A single tryptophan stands out among the aspartates, threonines and asparagines that fill much of this site on the head-tail adaptor of bacteriophage SPP1. The binder is a nanobody, with three binding loops (CDR1 to CDR3) on a supporting framework. All structures and binding outcomes here come from computation, not experiment.

Target sequence: MLVQLLFSIFIKIIKTKQIMAKKTFKDTDGTSFQDVVITTSVANLTKIFGEPDNNNTGEDKVNFVWDMETDEGNVFTIYDWKVGRPLDLDEPVEWHIGARSRSIASDASYEILRELGNLFD

Starting nanobody: QVQLVESGGGLVQAGGSLRLSCAASRSGVSLILMGWYRQAPGKQRELVADITSSGRTNYADSVKGRFTIARDNAKNTAYLQMNSLKPEDTAVYYCNARRKSPPYSRLWGQGTQVTVSS

Backbone model:
């Protein structure tokens, strides 16, 4: 009984911490677009991952950038591309996933989509 | 290869001032954001201030009214004027910048120690 309860609590703790992308301060140099995109709003990504680099002027080819890592510690970026105007925080945007490989970008998209699904529970 | 060169840290008494500088090692690099994060022992790295190439600034609540960020786009240099320093401002201050061209990678400086004694 007690061992089974402790095991259940331990599994819960592991599940809540295991598969989760997070913001990183690791170097993201060498990443590039890997043909992986996610559609959501700035507001949703901010709720999940916190504040991005905010360059929301429409003057550059990117308005927002998150520097991220997968739960395995592999770096990736989330950024908008060539929108040409400032973004409303609630509008849907097609986000580019930058990474050092397609495999990392695919892992990242899975982790992002799971967090988005959890947000709307 | 582009590096950020930081200067201006050191030891200062509470109430004092310091001015941090951060310059890109090459003049031909275009940067969209420049700024500082800081990290005290045992704490997470946190944003202090940043500034866009158009001059729009953002400050952490803990430094508003005391710190001022500015940049010189021609020199690819940012400056952080830190006034009314408090012991809780003690940290390693990391300059950072966002490259303007794909892949929009972030550059980090090596950090400069700021120590505020009471």
């Amino acid at each position: 009984m007690l061992v089974q309860l402790l095991f259940s609590i331990f599994i819960k703790i592991i599940k809540t911490k295991q598969i989760m992308a997070k913001k990183t301060f690791k170097d993201t140099d060498g990443t590039s677009f890997q043909d992986v995109v996610i559609t959501t709003s700035v507001a949703n990504l901010t709720k999940i991952f916190g504040e991005p680099d905010n360059n929301n002027t429409g003057e550059d080819k990117v308005n927002f950038v998150w520097d991220m890592e997968t739960d395995e510690g592999n770096v990736f970026t989330i950024y908008d591309w060539k929108v040409g105007r400032p973004l409303d925080l609630d509008e849907p945007v097609e986000w580019h996933i930058g990474a050092r490989s397609r495999s990392i970008a695919s892992d990242a998209s899975y982790e992002i989509l799971r967090e988005l699904g959890n947000l709307f529970d | 290869q582009v590096q950020l060169v930081e200067s201006g840290g050191g030891l200062v008494q509470a109430g004092g001032s310091l001015r941090l500088s951060c310059a890109a090692s090459r003049s031909g690099v275009s940067l969209i954001l420049m700024g500082w994060y800081r990290q005290a022992p045992g704490k997470q790295r946190e944003l202090v201030a940043d500034i866009t190439s158009s001059g729009r600034t953002n400050y952490a609540d803990s430094v508003k009214g005391r710190f001022t960020i500015a940049r010189d786009n021609a020199k690819n240099t940012a400056y952080l004027q830190m006034n009314s320093l408090k012991p809780e401002d003690t940290a390693v201050y990391y300059c950072n910048a966002r490259r303007k061209s794909p892949p929009y990678s972030r550059l980090w400086g090596q950090g400069t120690q700021v120590t505020v004694s009471s």

Numbering runs sequentially along each chain, without an antibody scheme, and residues belong to the nanobody unless marked as the target's. Each mutant is built from and compared with the current lead, initially the starting nanobody.

## Mutant 1: position 105

Problem: Does Ser105 to Gly, in CDR3, improve binding?

Solution: Yes, predicted binding rises sharply, making this the current lead. Serine hydrogen-bonded to target Asp29, whereas glycine only grazes target Thr28 and Asp29. Arg99 now forms a salt bridge with that aspartate, though CDR1 and CDR2 lose some contacts. Removing the side chain may let the loop settle into a better charge pairing.

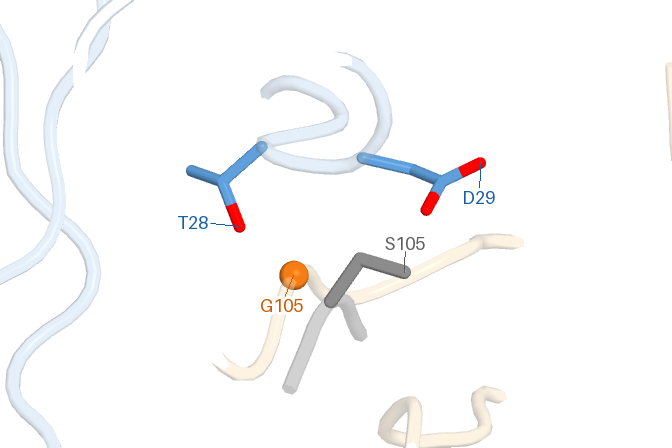
Ser105 to Gly beside target Thr28 and Asp29, with the old side chain gray, the new residue orange and the target blue. Throughout, dashed lines are the polar contacts of just the one model drawn; some don't hold up in repeat predictions, and the text doesn't count them.

## Mutant 2: positions 98 and 103

Problem: Will Arg98 to Tyr with Pro103 to Gln, both in CDR3, bind worse?

Solution: Yes, far worse in the prediction, with no reliable bound arrangement. Arg98 formed salt bridges with target Asp53 and Asp67, which neutral tyrosine cannot replace. Pro103 lay against target Thr31, Ser32 and Tyr79. Either loss could matter.

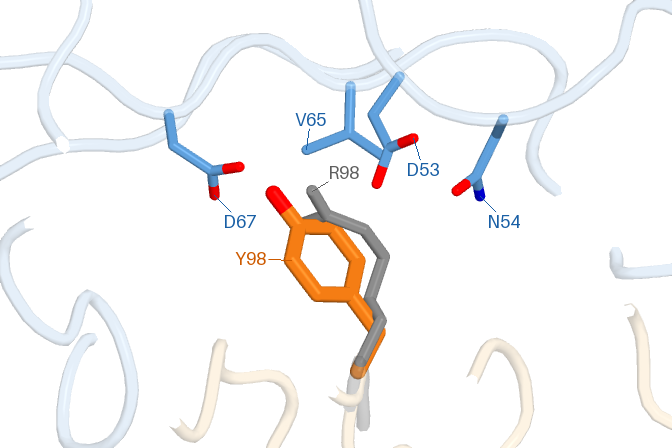
Arg98 to Tyr, overlaid on the earlier pose, with target Asp53, Asn54, Val65 and Asp67.

## Mutant 3: positions 102 and 104

Problem: Do Pro102 to Glu and Tyr104 to Trp, in CDR3, affect binding?

Solution: They seem to: predicted binding improves, and both join the current lead. Like tyrosine, Trp104 rests against target Tyr79 and Trp81, but it adds hydrogen bonds to the target's Thr31 backbone and Thr77. Glu102 gives up proline's aromatic contacts and sits near the like charge of target Asp29, while Pro103 shifts onto target Val62 and Trp81. Tryptophan looks the likelier contributor, but the pair cannot be separated.

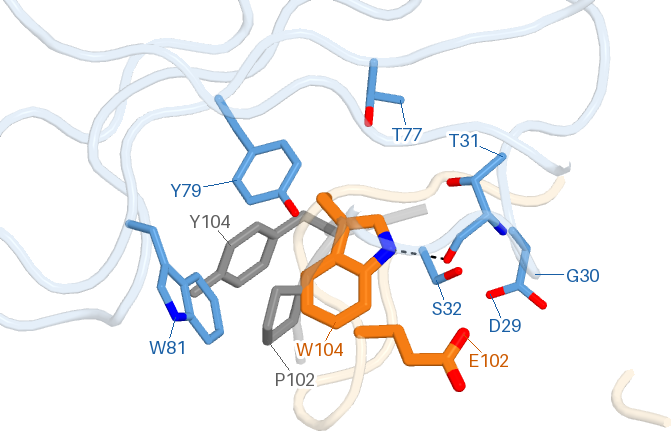
Tyr104 to Trp and Pro102 to Glu, with target Asp29, Thr31, Thr77, Tyr79 and Trp81.

## Mutant 4: positions 32 and 98

Problem: How does Ile32 to Val with Arg98 to Ser compare with the current lead?

Solution: It falls far short in predicted affinity and finds no convincing pose. Ile32, in CDR1, touched target Asp60. Trimming it is the milder change, so suspicion falls on serine, which lacks arginine's reach and charge.

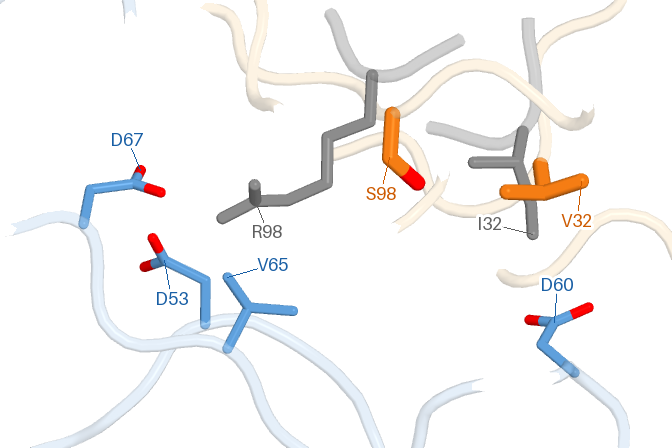
Arg98 to Ser and Ile32 to Val, with target Asp53, Asp60, Val65 and Asp67.

## Mutant 5: position 106

Problem: Up, down or flat: binding after Arg106 to Gly, in CDR3?

Solution: Down, as modelled. Glycine keeps the backbone hydrogen bonds to target Thr28 and Asp29 but loses the salt bridges to target Asp53 and Asp67. Those aspartates apparently benefit from a second positive partner alongside Arg98.

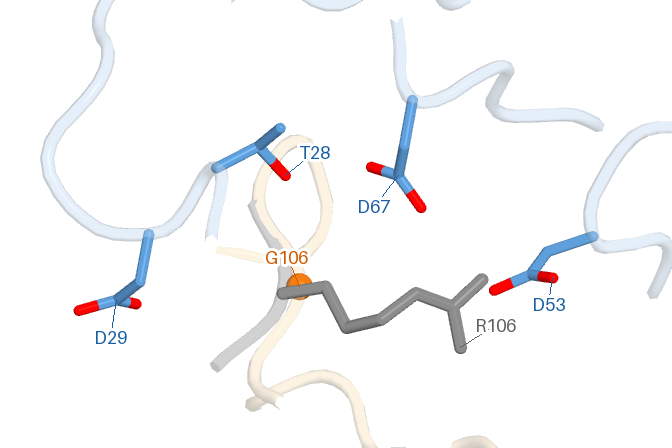
Arg106 to Gly, with target Thr28, Asp29, Asp53 and Asp67.

## Mutant 6: position 104

Problem: What is the expected effect of Trp104 to Leu?

Solution: It is expected to weaken binding. Leucine still touches target Tyr79 but loses target Trp81 and the hydrogen bonds to target Thr31 and Thr77. Despite new contacts elsewhere, this aromatic patch seems to prefer a broad ring.

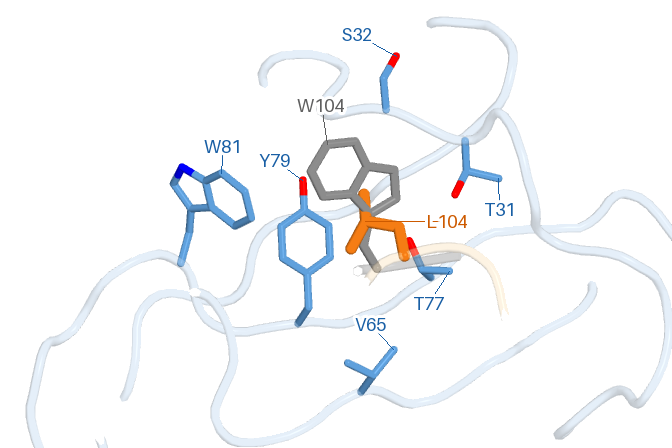
Trp104 to Leu, with target Thr31, Thr77, Tyr79 and Trp81.

## Mutant 7: position 106

Problem: Does Arg106 to Glu improve binding?

Solution: No, predicted binding is far worse, and no dependable pose emerges. Glutamate would put a negative charge where arginine paired with target Asp53 and Asp67, probably turning attraction into repulsion.

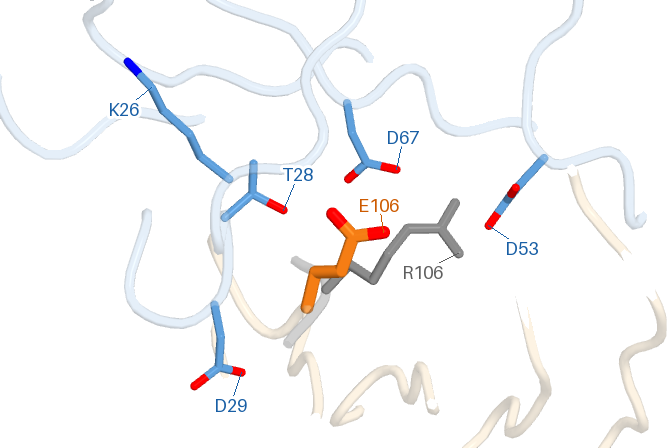
Arg106 to Glu, overlaid on the earlier pose, with target Thr28, Asp29, Asp53 and Asp67.

## Mutant 8: position 99

Problem: Will Arg99 to Tyr, in CDR3, bind worse?

Solution: Yes, it is predicted to. The salt bridge to target Asp29 gives way to a glancing touch, and Leu107 also loses contact with that residue. A positive charge appears to suit this aspartate better than a neutral ring.

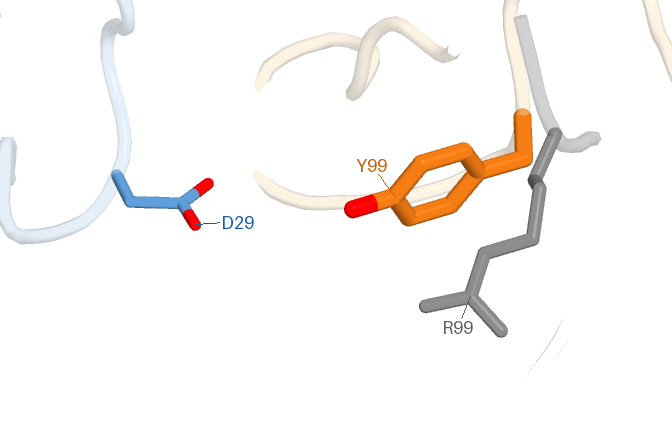
Arg99 to Tyr beside target Asp29, with the old binder overlaid on the new pose.

## Mutant 9: position 106

Problem: Does Arg106 to Thr affect binding?

Solution: It seems to: computed binding weakens greatly. Threonine keeps the backbone bonds and hydrogen-bonds to target Asp67, but that is evidently a poor substitute for the salt bridges. The contacts do not explain why it fares worse than glycine.

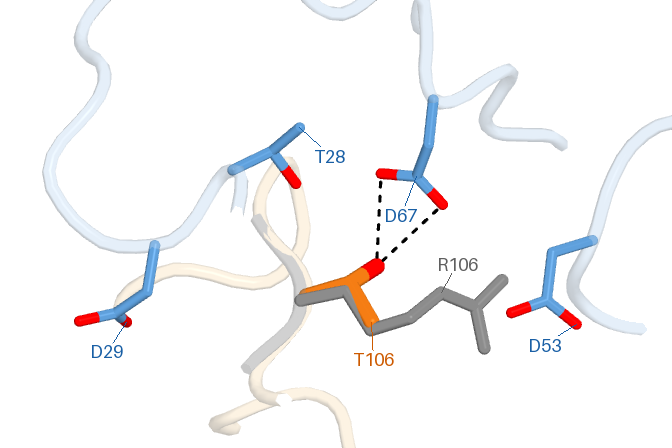
Arg106 to Thr, with target Thr28, Asp29, Asp53 and Asp67.

## Mutant 10: position 106

Problem: How does Arg106 to Lys compare with the current lead?

Solution: It matches closely in predicted affinity, and arginine stays. Lysine preserves the backbone bonds and the salt bridges to target Asp53 and Asp67. What counts here seems to be a positive charge on a long side chain.

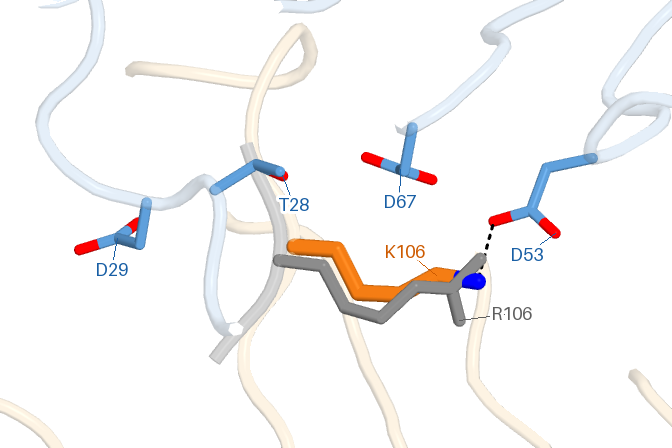
Arg106 to Lys, with target Thr28, Asp29, Asp53 and Asp67.

## Mutant 11: positions 98 and 103

Problem: Up, down or flat: binding after Arg98 to Thr with Pro103 to Ala?

Solution: Far down in the prediction, with no trustworthy pose. Threonine cannot supply the charge that paired with target Asp53 and Asp67, and alanine offers less surface than proline did to target Val62 and Trp81. Their separate costs are unknown.

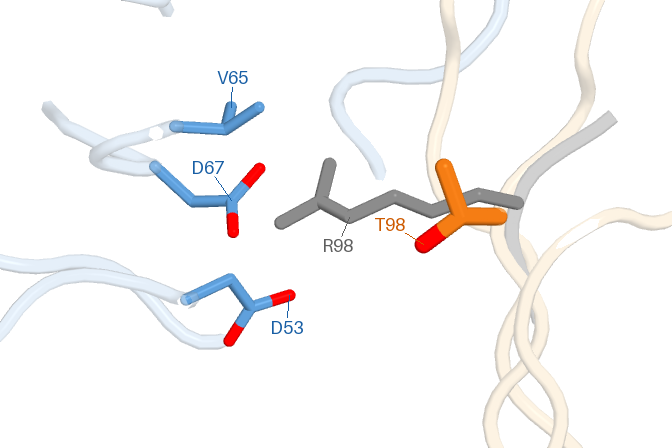
Arg98 to Thr, overlaid on the earlier pose, with target Asp53, Val65 and Asp67.

## Mutant 12: position 52

Problem: What is the expected effect of Thr52 to Phe, in CDR2?

Solution: It is expected to strengthen binding, and this becomes the current lead. Threonine had no consistent target contact, while phenylalanine reaches target Asn55. The added surface plausibly outweighs Trp104's lost packing against target Thr31.

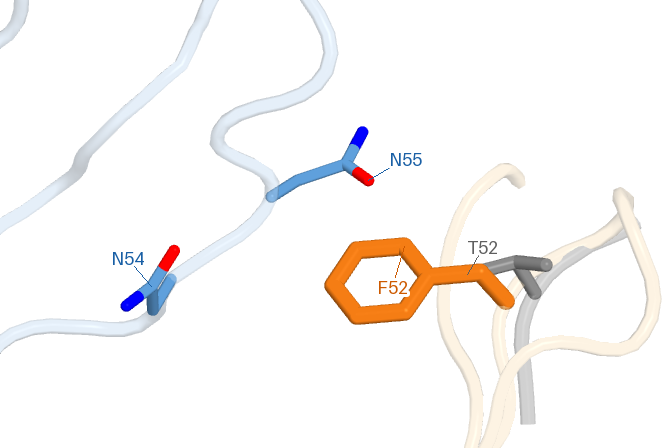
Thr52 to Phe, with target Asn54 and Asn55.

## Mutant 13: positions 103 and 105

Problem: Does Pro103 to Glu with Gly105 to Leu improve binding?

Solution: No, modelled binding is far worse. Glu103 gains hydrogen bonds to the target backbone but loses target Trp81 and approaches the negative target Asp60. Leu105 presses against target Thr28 and Asp29, while neighbors Trp104 and Arg106 each lose a backbone bond. Repulsion, crowding or both could be responsible.

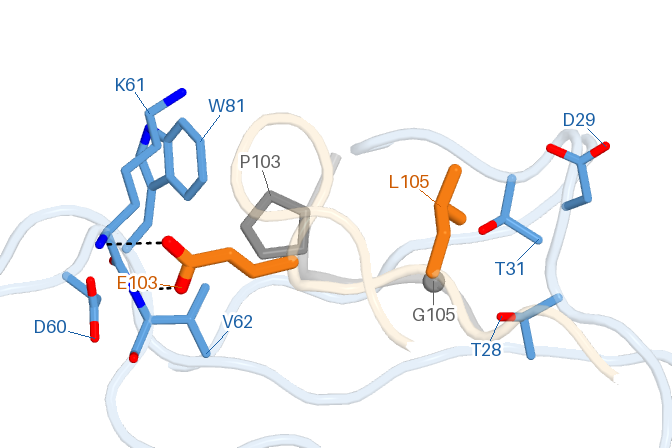
Pro103 to Glu and Gly105 to Leu, with target Thr28, Asp29, Asp60, Lys61, Val62 and Trp81.

## Mutant 14: positions 32 and 106

Problem: Will Ile32 to Gln with Arg106 to Gly bind worse?

Solution: Yes, far worse by prediction. Glutamine keeps isoleucine's contact with target Asp60, while glycine again forfeits the salt bridges. Gly106 alone hurt an earlier lead, so it probably accounts for at least part of the drop.

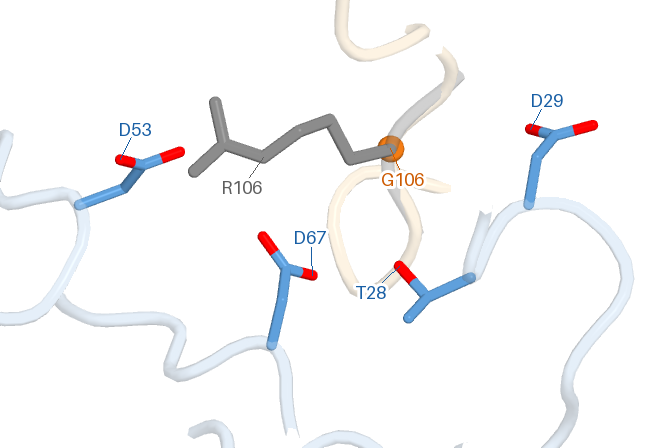
Arg106 to Gly, with target Thr28, Asp29, Asp53 and Asp67.

## Mutant 15: positions 56 and 106

Problem: Do Arg56 to Gln and Arg106 to Tyr affect binding?

Solution: They seem to: predicted binding weakens greatly, leaving the pose uncertain. Arg56, in CDR2, hydrogen-bonded to target Asn55 and the backbone of target Asn54. Losing the charge at 106 fits the earlier drops, so the importance of Arg56 remains open.

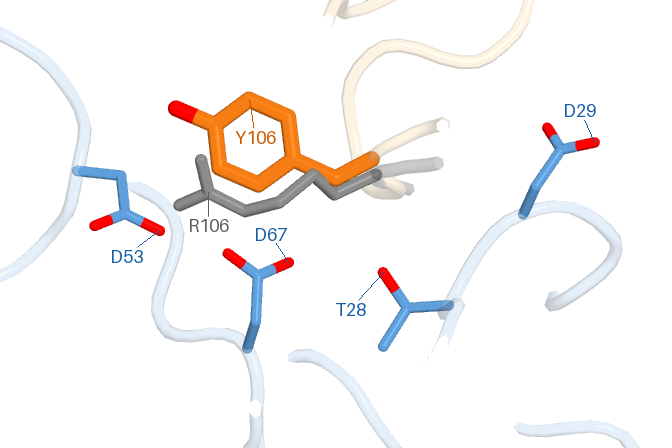
Arg106 to Tyr, with target Thr28, Asp29, Asp53 and Asp67.

## Mutant 16: position 98

Problem: How does Arg98 to His compare with the current lead?

Solution: It falls far short in predicted affinity, with no credible pose. Histidine is shorter and mostly neutral, so it probably cannot bridge target Asp53 and Asp67. Changing this position alone is enough for a large loss.

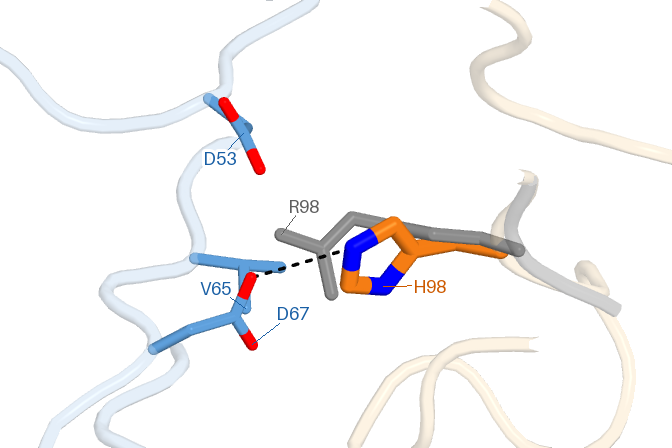
Arg98 to His, with target Asp53, Val65 and Asp67.

## Mutant 17: position 106

Problem: Up, down or flat: binding after Arg106 to Lys, now alongside Phe52?

Solution: Flat, as computed, so arginine remains. Lysine again holds target Asp53 and Asp67, and Arg56 loses its bond to the backbone of target Asn54 at no evident cost.

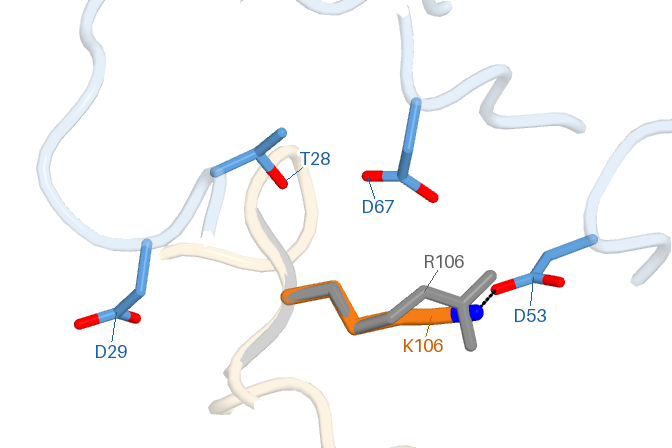
Arg106 to Lys, with target Thr28, Asp29, Asp53 and Asp67.

## Mutant 18: position 101

Problem: What is the expected effect of Ser101 to Gln, in CDR3?

Solution: Little change is expected, and serine stays. Serine only brushed target Lys61, while glutamine hydrogen-bonds to it. That bond may merely replace one with water.

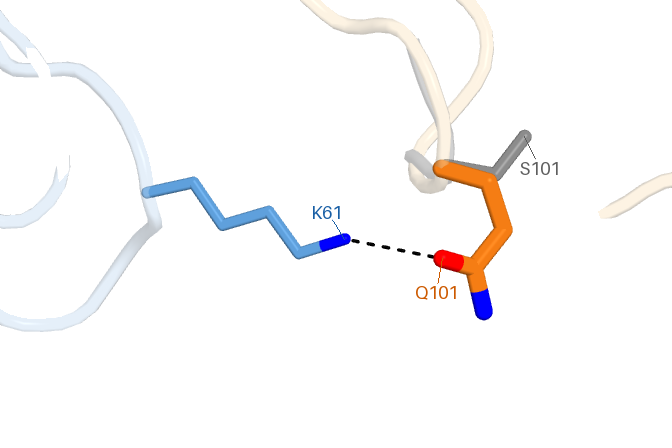
Ser101 to Gln beside target Lys61.

## What this target wants

The best design is mutant 12, carrying Thr52 to Phe, Pro102 to Glu, Tyr104 to Trp and Ser105 to Gly. It is predicted to bind far better than the start, with a confidently modelled interface.

Final nanobody: QVQLVESGGGLVQAGGSLRLSCAASRSGVSLILMGWYRQAPGKQRELVADIFSSGRTNYADSVKGRFTIARDNAKNTAYLQMNSLKPEDTAVYYCNARRKSEPWGRLWGQGTQVTVSS

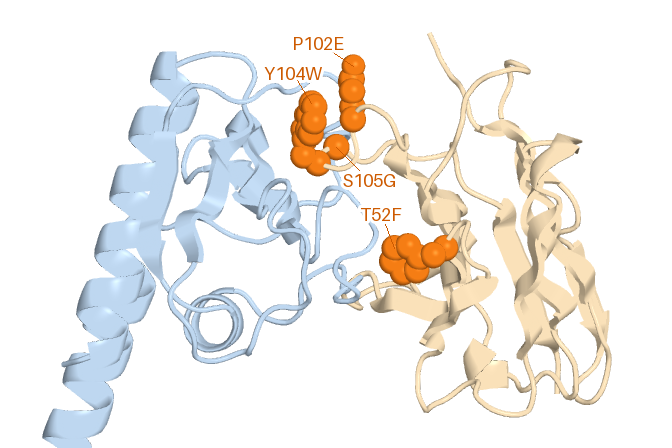
The final complex, with the target pale blue, the nanobody pale orange and the changed side chains as orange spheres.

Above all, the predictions favor long, positive side chains facing the target's aspartates: Arg98 and either arginine or lysine at 106 for target Asp53 and Asp67, and Arg99 for target Asp29. They also favor glycine at 105, tryptophan at 104 against target Tyr79 and Trp81, and phenylalanine at 52 against target Asn55. Pro103 is worth keeping, though it is never changed alone. Framework residues Tyr37, Arg45 and Trp108 cover target Phe25, but their importance is untested.

The predictions argue against neutral replacements at 98, 99 or 106, an acid at 106, leucine at 104 and possibly bulk at 105. On this target, an extra hydrogen bond appears to be worth less than a well-placed charge.